Sequence edits in a minibinder against a peptidase C39-like domain-containing protein

The target is a peptidase C39-like domain-containing protein from Eubacteriales.

Target sequence: MKIRLRKLSIILICAFISLNITNPINAKASWIYTTITTGFQKQERTNWCWVASARNMAVTKVSKVNVVKSQSNVVQIIKGSIKNETGSLRETSKAIKIFNVSCKSSYKFARLSFKTLKEKINKGGGVIMAMQNPLYGGHAVLLYGYDSNGKVKVYDPKKGPIICRYTDLRDGKTLSGYSYEQSIYY

Starting binder sequence: MTEYERLEKKFVKLVDEVEEQFKDREEAKKYLKEYLKREAKTREGRILLRIFRKYEKYLFRKI

The predicted pose of the binder on its target:
């Protein structure tokens, strides 16, 4: 009787988990997400995509309740004052750890393969896709989900959440000529 | 950890050190390139220079 009840509870938990993954808009149970997908912020100033994305990447791994510093707090710590400046990959990686000490990241001056990006999402943490435009410079977006059909969910700190085809995002077709060129990851 | 992975981490550290010294991106790239050309006497230095050439387009760019 006890073993039977435990097996039934496990089955109900697995069925409940499957139903909670299924979304009416996405009738297929095909999306995989970071551990946390809520509590993301838009950038508070025009050049703060780096620090906003760093905050959002920390949120994917630890709840927003545990990410209490503001974008301006972290800009002040890294830059020495609250100023509307772009950040490097190094500064963005530092910002992630300042938002939460348990959030240690690495960076690479190249894109990760889509296979590797999916593997990172499977582990529950987001990836910052560092984008480059030959005319307008850099931008940072947060990858936080993917599906079985080559689509991704990214959080653009300017525009908010975006669903798009990975290849279109990678190649600059989704974000006005910003192509994926560099990576920050757990 | 592979030798390439160790050298890629060393390369990232070198980029960080140069970024702290230089505000101008083209000056930073030039300095690092010339430094790594001098280091290319060794096998490790040649690998580091190859890593530099692979990533040169995007080094020191801001986001």

Every structure and binding outcome described here is a computational prediction, not a measurement.

1. What D16F/E19V does to predicted binding is weaken it greatly. In the starting design, both residues face the target from the binder's first helix: D16 forms a salt bridge with target R90 and a hydrogen bond with Y107, and E19 hydrogen-bonds to target S88. The variant cannot be placed reliably on the target. Hydrophobic side chains probably suit this polar patch poorly, although the effects of the two edits cannot be separated. The starting design remains the running best.

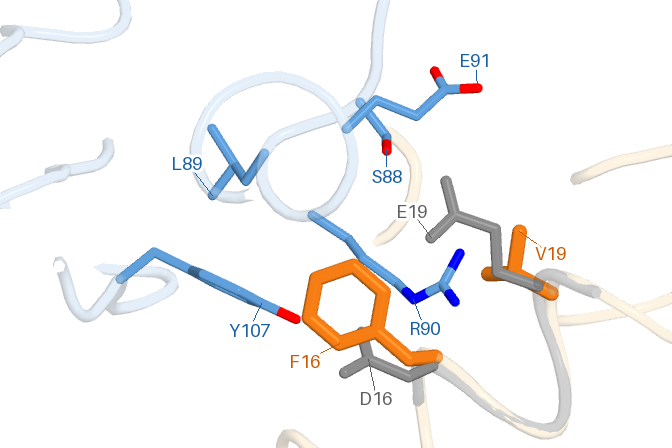
D16F/E19V overlaid on the earlier design's pose near target S88, R90 and Y107, with old side chains in gray, new ones in orange and target residues in blue. In every panel, a dashed line is a polar contact in that particular model; only those that persist from model to model count as bonds in the text.

2. The V15T variant is predicted to bind the target far better. Binder position 15, in the first helix, rests against target F109 as either valine or threonine. Threonine keeps the branched shape while exchanging a methyl group for a hydroxyl, but it makes no new hydrogen bond to the target, so its contacts do not explain the gain. V15T is carried forward.

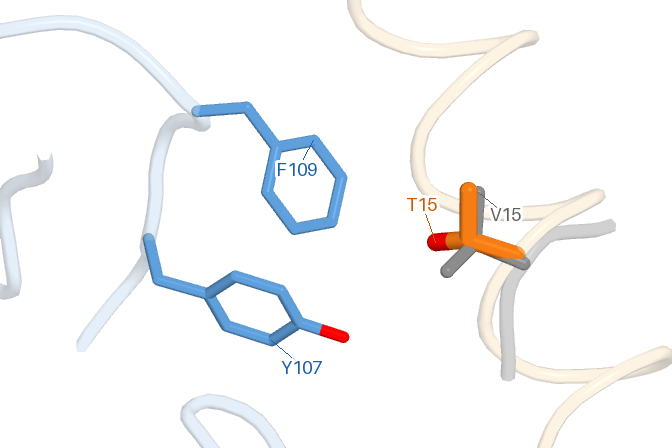
V15T with target Y107 and F109.

3. The calculations indicate that Y58S is roughly neutral toward complex formation. In the binder's third helix, Y58 lies against target Q132 and E181. The serine instead hydrogen-bonds to target Q182 and the backbone of F109. Elsewhere, binder R61 gains a salt bridge with target E181, while binder E8 loses one with target K108 and two packing contacts disappear. The gains and losses may cancel, and the edit is not kept.

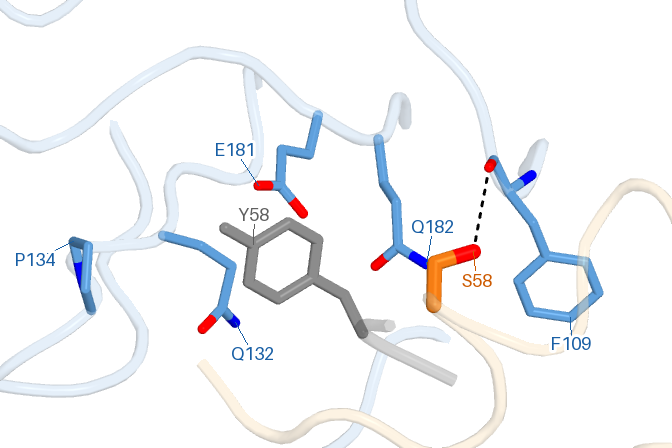
Y58S with target F109, Q132, E181 and Q182.

4. With D16T in place, predicted binding falls sharply. Like the aspartate, the binder's threonine touches target R90 and hydrogen-bonds to Y107, so the direct contacts offer no explanation. Near the binder's C terminus, two salt bridges appear and some packing is lost. One possible cause of the fall is the removal of a negative charge beside the target arginine, a feature shared with the earlier variant containing D16F. D16 is retained.

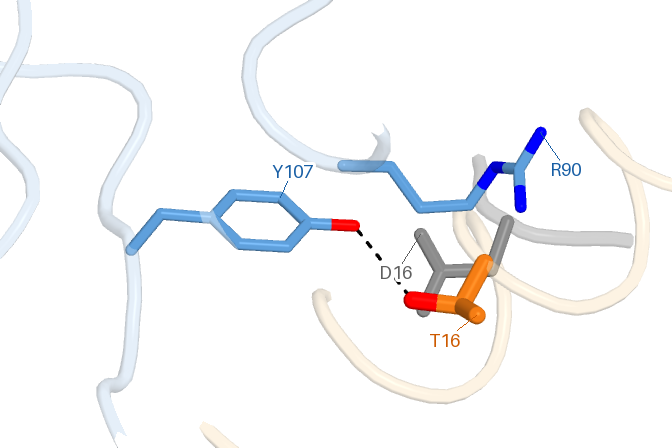
D16T with target R90 and Y107.

5. When E19S is introduced into the running best, modelled binding declines steeply. Binder E19 hydrogen-bonds to target S88 and lies along R90, despite the nearby negative charge of target E91. With serine, the binder has no dependable position on the target. Serine can form hydrogen bonds, but it probably lacks the reach or charge needed here. The edit is discarded.

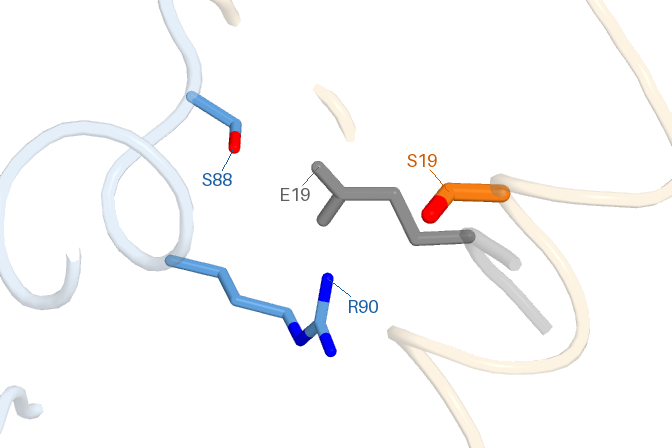
E19S with target S88 and R90.

6. The predicted effect of E8Q is to weaken binding. Early in the binder's first helix, E8 packs against target K108 and forms a salt bridge with it, whereas glutamine only grazes the lysine. Binder I63 also loses contact with target L89. Because glutamine is similar in size to glutamate but neutral, the result suggests that the charge matters. E8 stays.

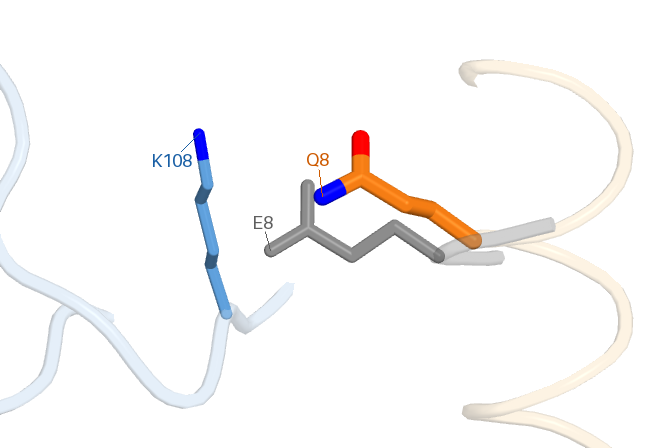
E8Q with target K108.

7. The E19M variant is expected to bind the target far worse. Methionine gives up the binder glutamate's contacts with target S88 and R90 and forms no lasting ones of its own. The salt bridge between binder E8 and target K108 also goes, along with some C-terminal packing, although binder R61 pairs with target E181. Since both a short polar residue and a long nonpolar one fare poorly, position 19 appears to need a carboxylate with sufficient reach. The running best is unchanged.

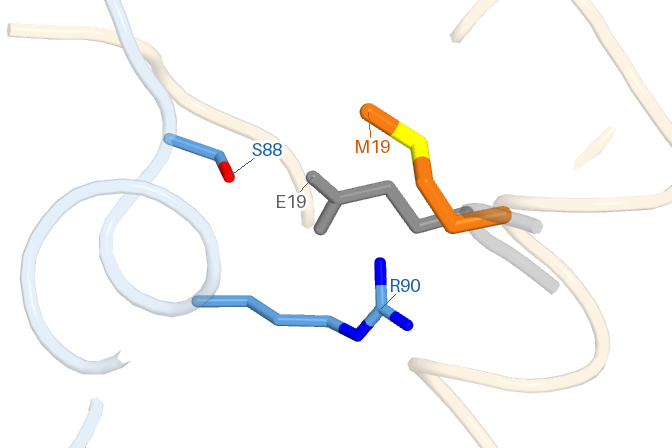
E19M with target S88 and R90.

8. The calculations indicate that F11A strongly disfavors complex formation. F11, in the binder's first helix, packs its ring against target F109, and the alanine variant yields no well-defined complex. Removing the ring probably strips an important piece from the cluster of binder side chains around that target phenylalanine. F11 is retained.

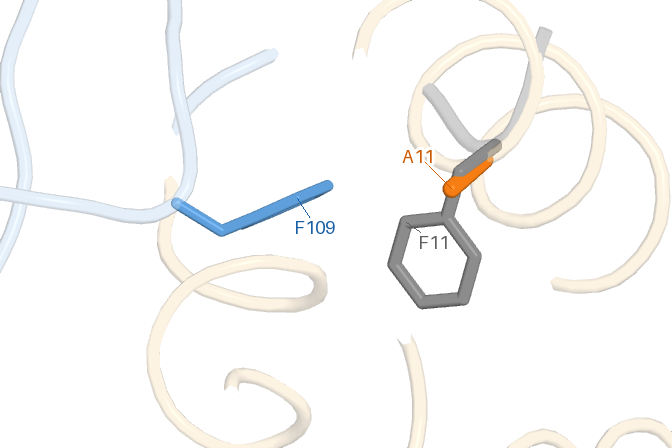
F11A overlaid on the earlier design's pose, with target F109.

9. With V12I/L59M in place, predicted binding rises. Binder position 12, in the first helix, still contacts target Y107 and F109, and position 59, in the loop after the third helix, still contacts F109. The only contact lost is between binder I63 and target G138. The larger isoleucine or the more flexible methionine may fit the aromatic surface more closely, but neither can be credited alone. Both edits enter the running best.

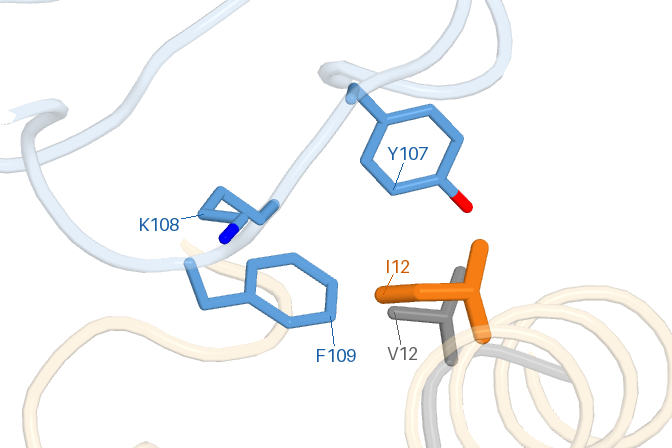
V12I with target Y107, K108 and F109.

10. When T15A/Y58N is introduced into the running best, computed binding declines. Alanine at binder position 15 scarcely reaches target F109, and one helical turn away, binder E19 loses its contacts with target S88 and R90. The asparagine at 58 gives up the tyrosine's packing on target Q132 and E181, but packs on F109 and Q182 and hydrogen-bonds to the target backbone. Either edit could be responsible on this evidence, and the pair is not kept.

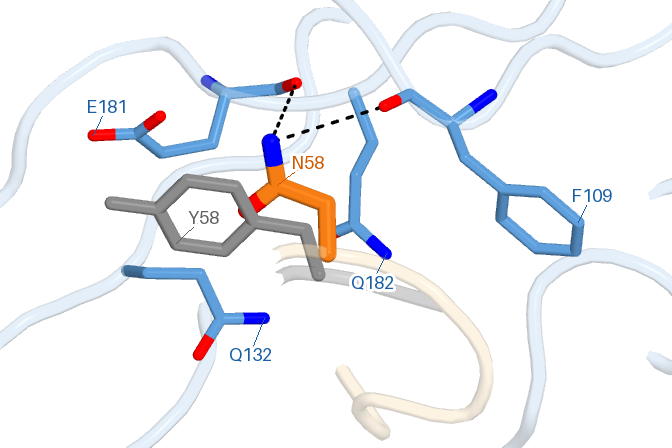
Y58N, in the T15A/Y58N variant, with target F109, Q132, E181 and Q182.

11. What Y58N alone does to predicted binding is strengthen it. The binder's asparagine drops the tyrosine's contacts with target Q132 and E181, keeps the backbone hydrogen bond to Q182, and packs against both Q182 and F109. Small size is not a sufficient explanation, since serine was neutral in an earlier background; asparagine may be a better fit between these two target residues. The comparison also points to T15A as the cause of the previous decline, suggesting that position 15 needs enough bulk to meet F109. Y58N is carried forward.

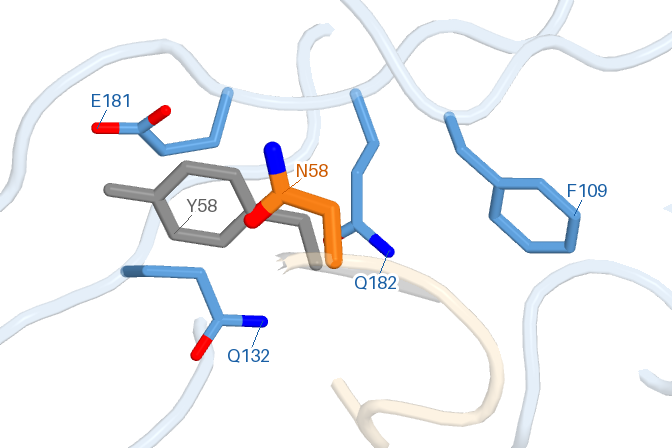
Y58N with target F109, Q132, E181 and Q182.

12. The Y55L/I63L variant is predicted to bind the target worse. In the binder's third helix, Y55 covers target F109 and A110, whereas leucine reaches only F109. At the binder's C terminus, L63 keeps the isoleucine's packing on target W50 and A130 and its backbone hydrogen bond with G87, but trades H139 and A140 for L89 and G138. Binder K62 gains a salt bridge with target E91 and loses a backbone hydrogen bond to Q132. Reduced coverage at 55, altered shape at 63, or both may account for the decline. Neither edit is adopted.

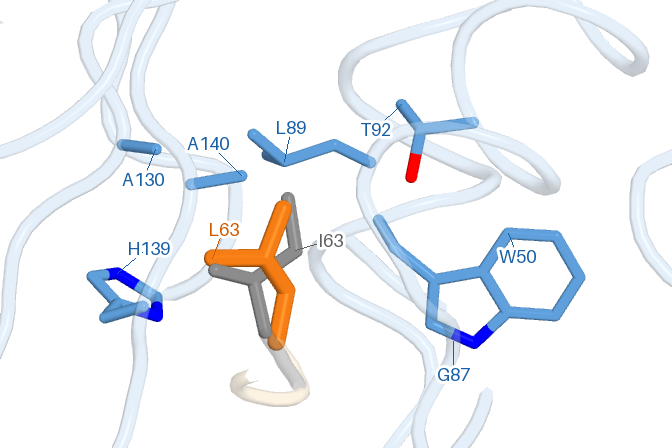
I63L with target W50, G87, L89, A130, H139 and A140.

13. The calculations indicate that K23P/K29L is approximately neutral toward complex formation. Binder position 23 lies in a loop and position 29 in the second helix, and neither touches the target consistently before or after the edits, which probably explains the lack of effect. Binder R61 loses its hydrogen bond to target Q132, and binder I63 its contact with target H139, without evident cost. The running best stands.

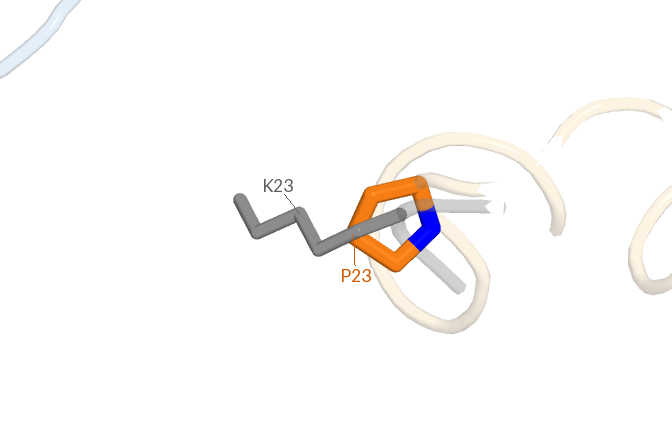
K23P, with no target residue close enough to be drawn.

14. With M59I in place, predicted binding stays about level. Both side chains pack against target F109 from the binder's C-terminal loop, suggesting that this position accepts nonpolar residues of similar size but different shape. M59 is kept.

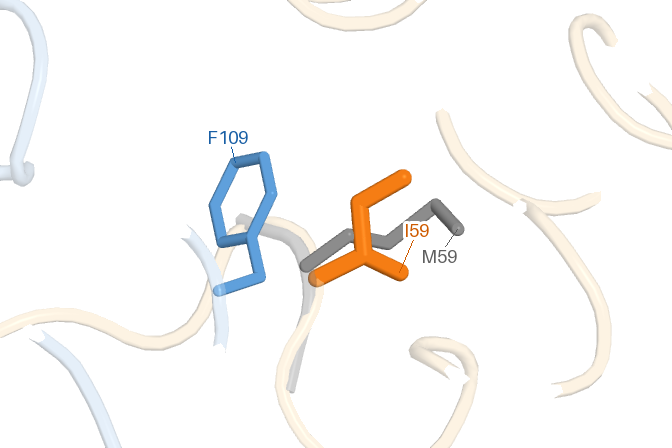
M59I with target F109.

15. When F11I is introduced into the running best, modelled binding declines. Isoleucine does not maintain the binder phenylalanine's contact with target F109, and a new contact between binder I63 and target T92 does not make up for it. Together with F11A, this suggests that hydrophobicity alone is insufficient and that the ring's reach or flat face is needed. The edit is not kept.

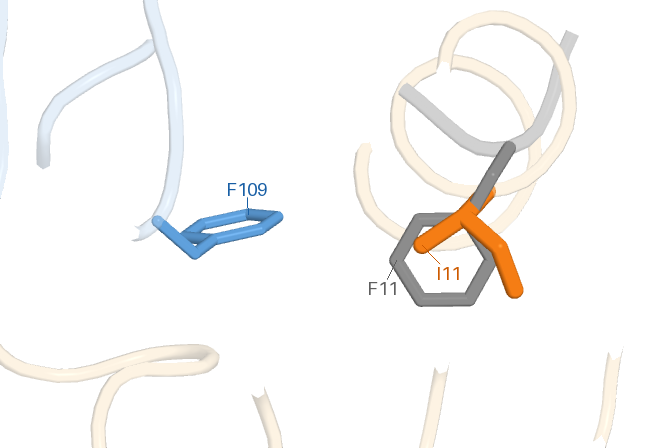
F11I with target F109.

The best design overall is variant 11, which carries V12I/V15T/Y58N/L59M. It is predicted to bind far better than the starting design, and its interface is modelled with confidence.

Final binder sequence: MTEYERLEKKFIKLTDEVEEQFKDREEAKKYLKEYLKREAKTREGRILLRIFRKYEKNMFRKI

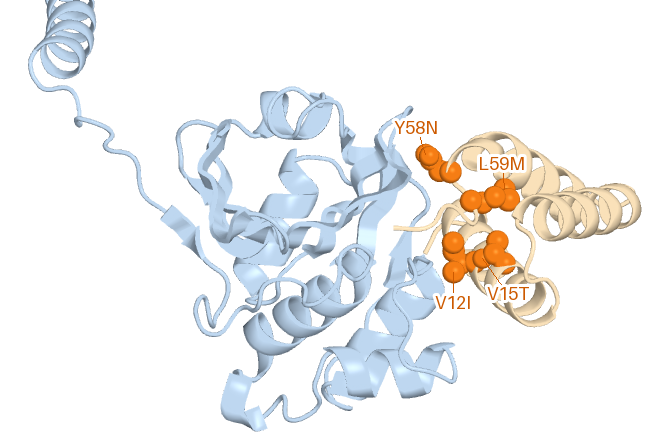
The final complex, with the target in pale blue, the binder in pale orange and side chains that differ from the start as orange spheres.

The predictions favor a binder that surrounds target F109, using positions 11, 12, 15, 55, 58 and 59. They favor an aromatic ring at 11, threonine over valine or alanine at 15, and asparagine at 58, where it also meets target Q182. Isoleucine at 12 with methionine or isoleucine at 59 suits the same surface. Y55 and I63, the latter packed against target W50, A130, H139 and A140, are preferred to a pair of leucines, although they were changed only together.

Beside this cluster, the predictions favor acidic binder residues: D16 at target R90 and Y107, and E19 at target S88 and R90. Binder E20 also pairs with R90 but was not varied. Glutamate is preferred to glutamine at binder position 8, near target K108, although that salt bridge is not a steady feature of the final model. The changes to avoid, according to these predictions, are removing the charge at 8, 16 or 19, replacing the ring at 11 with a smaller aliphatic group, and shortening 15 to alanine.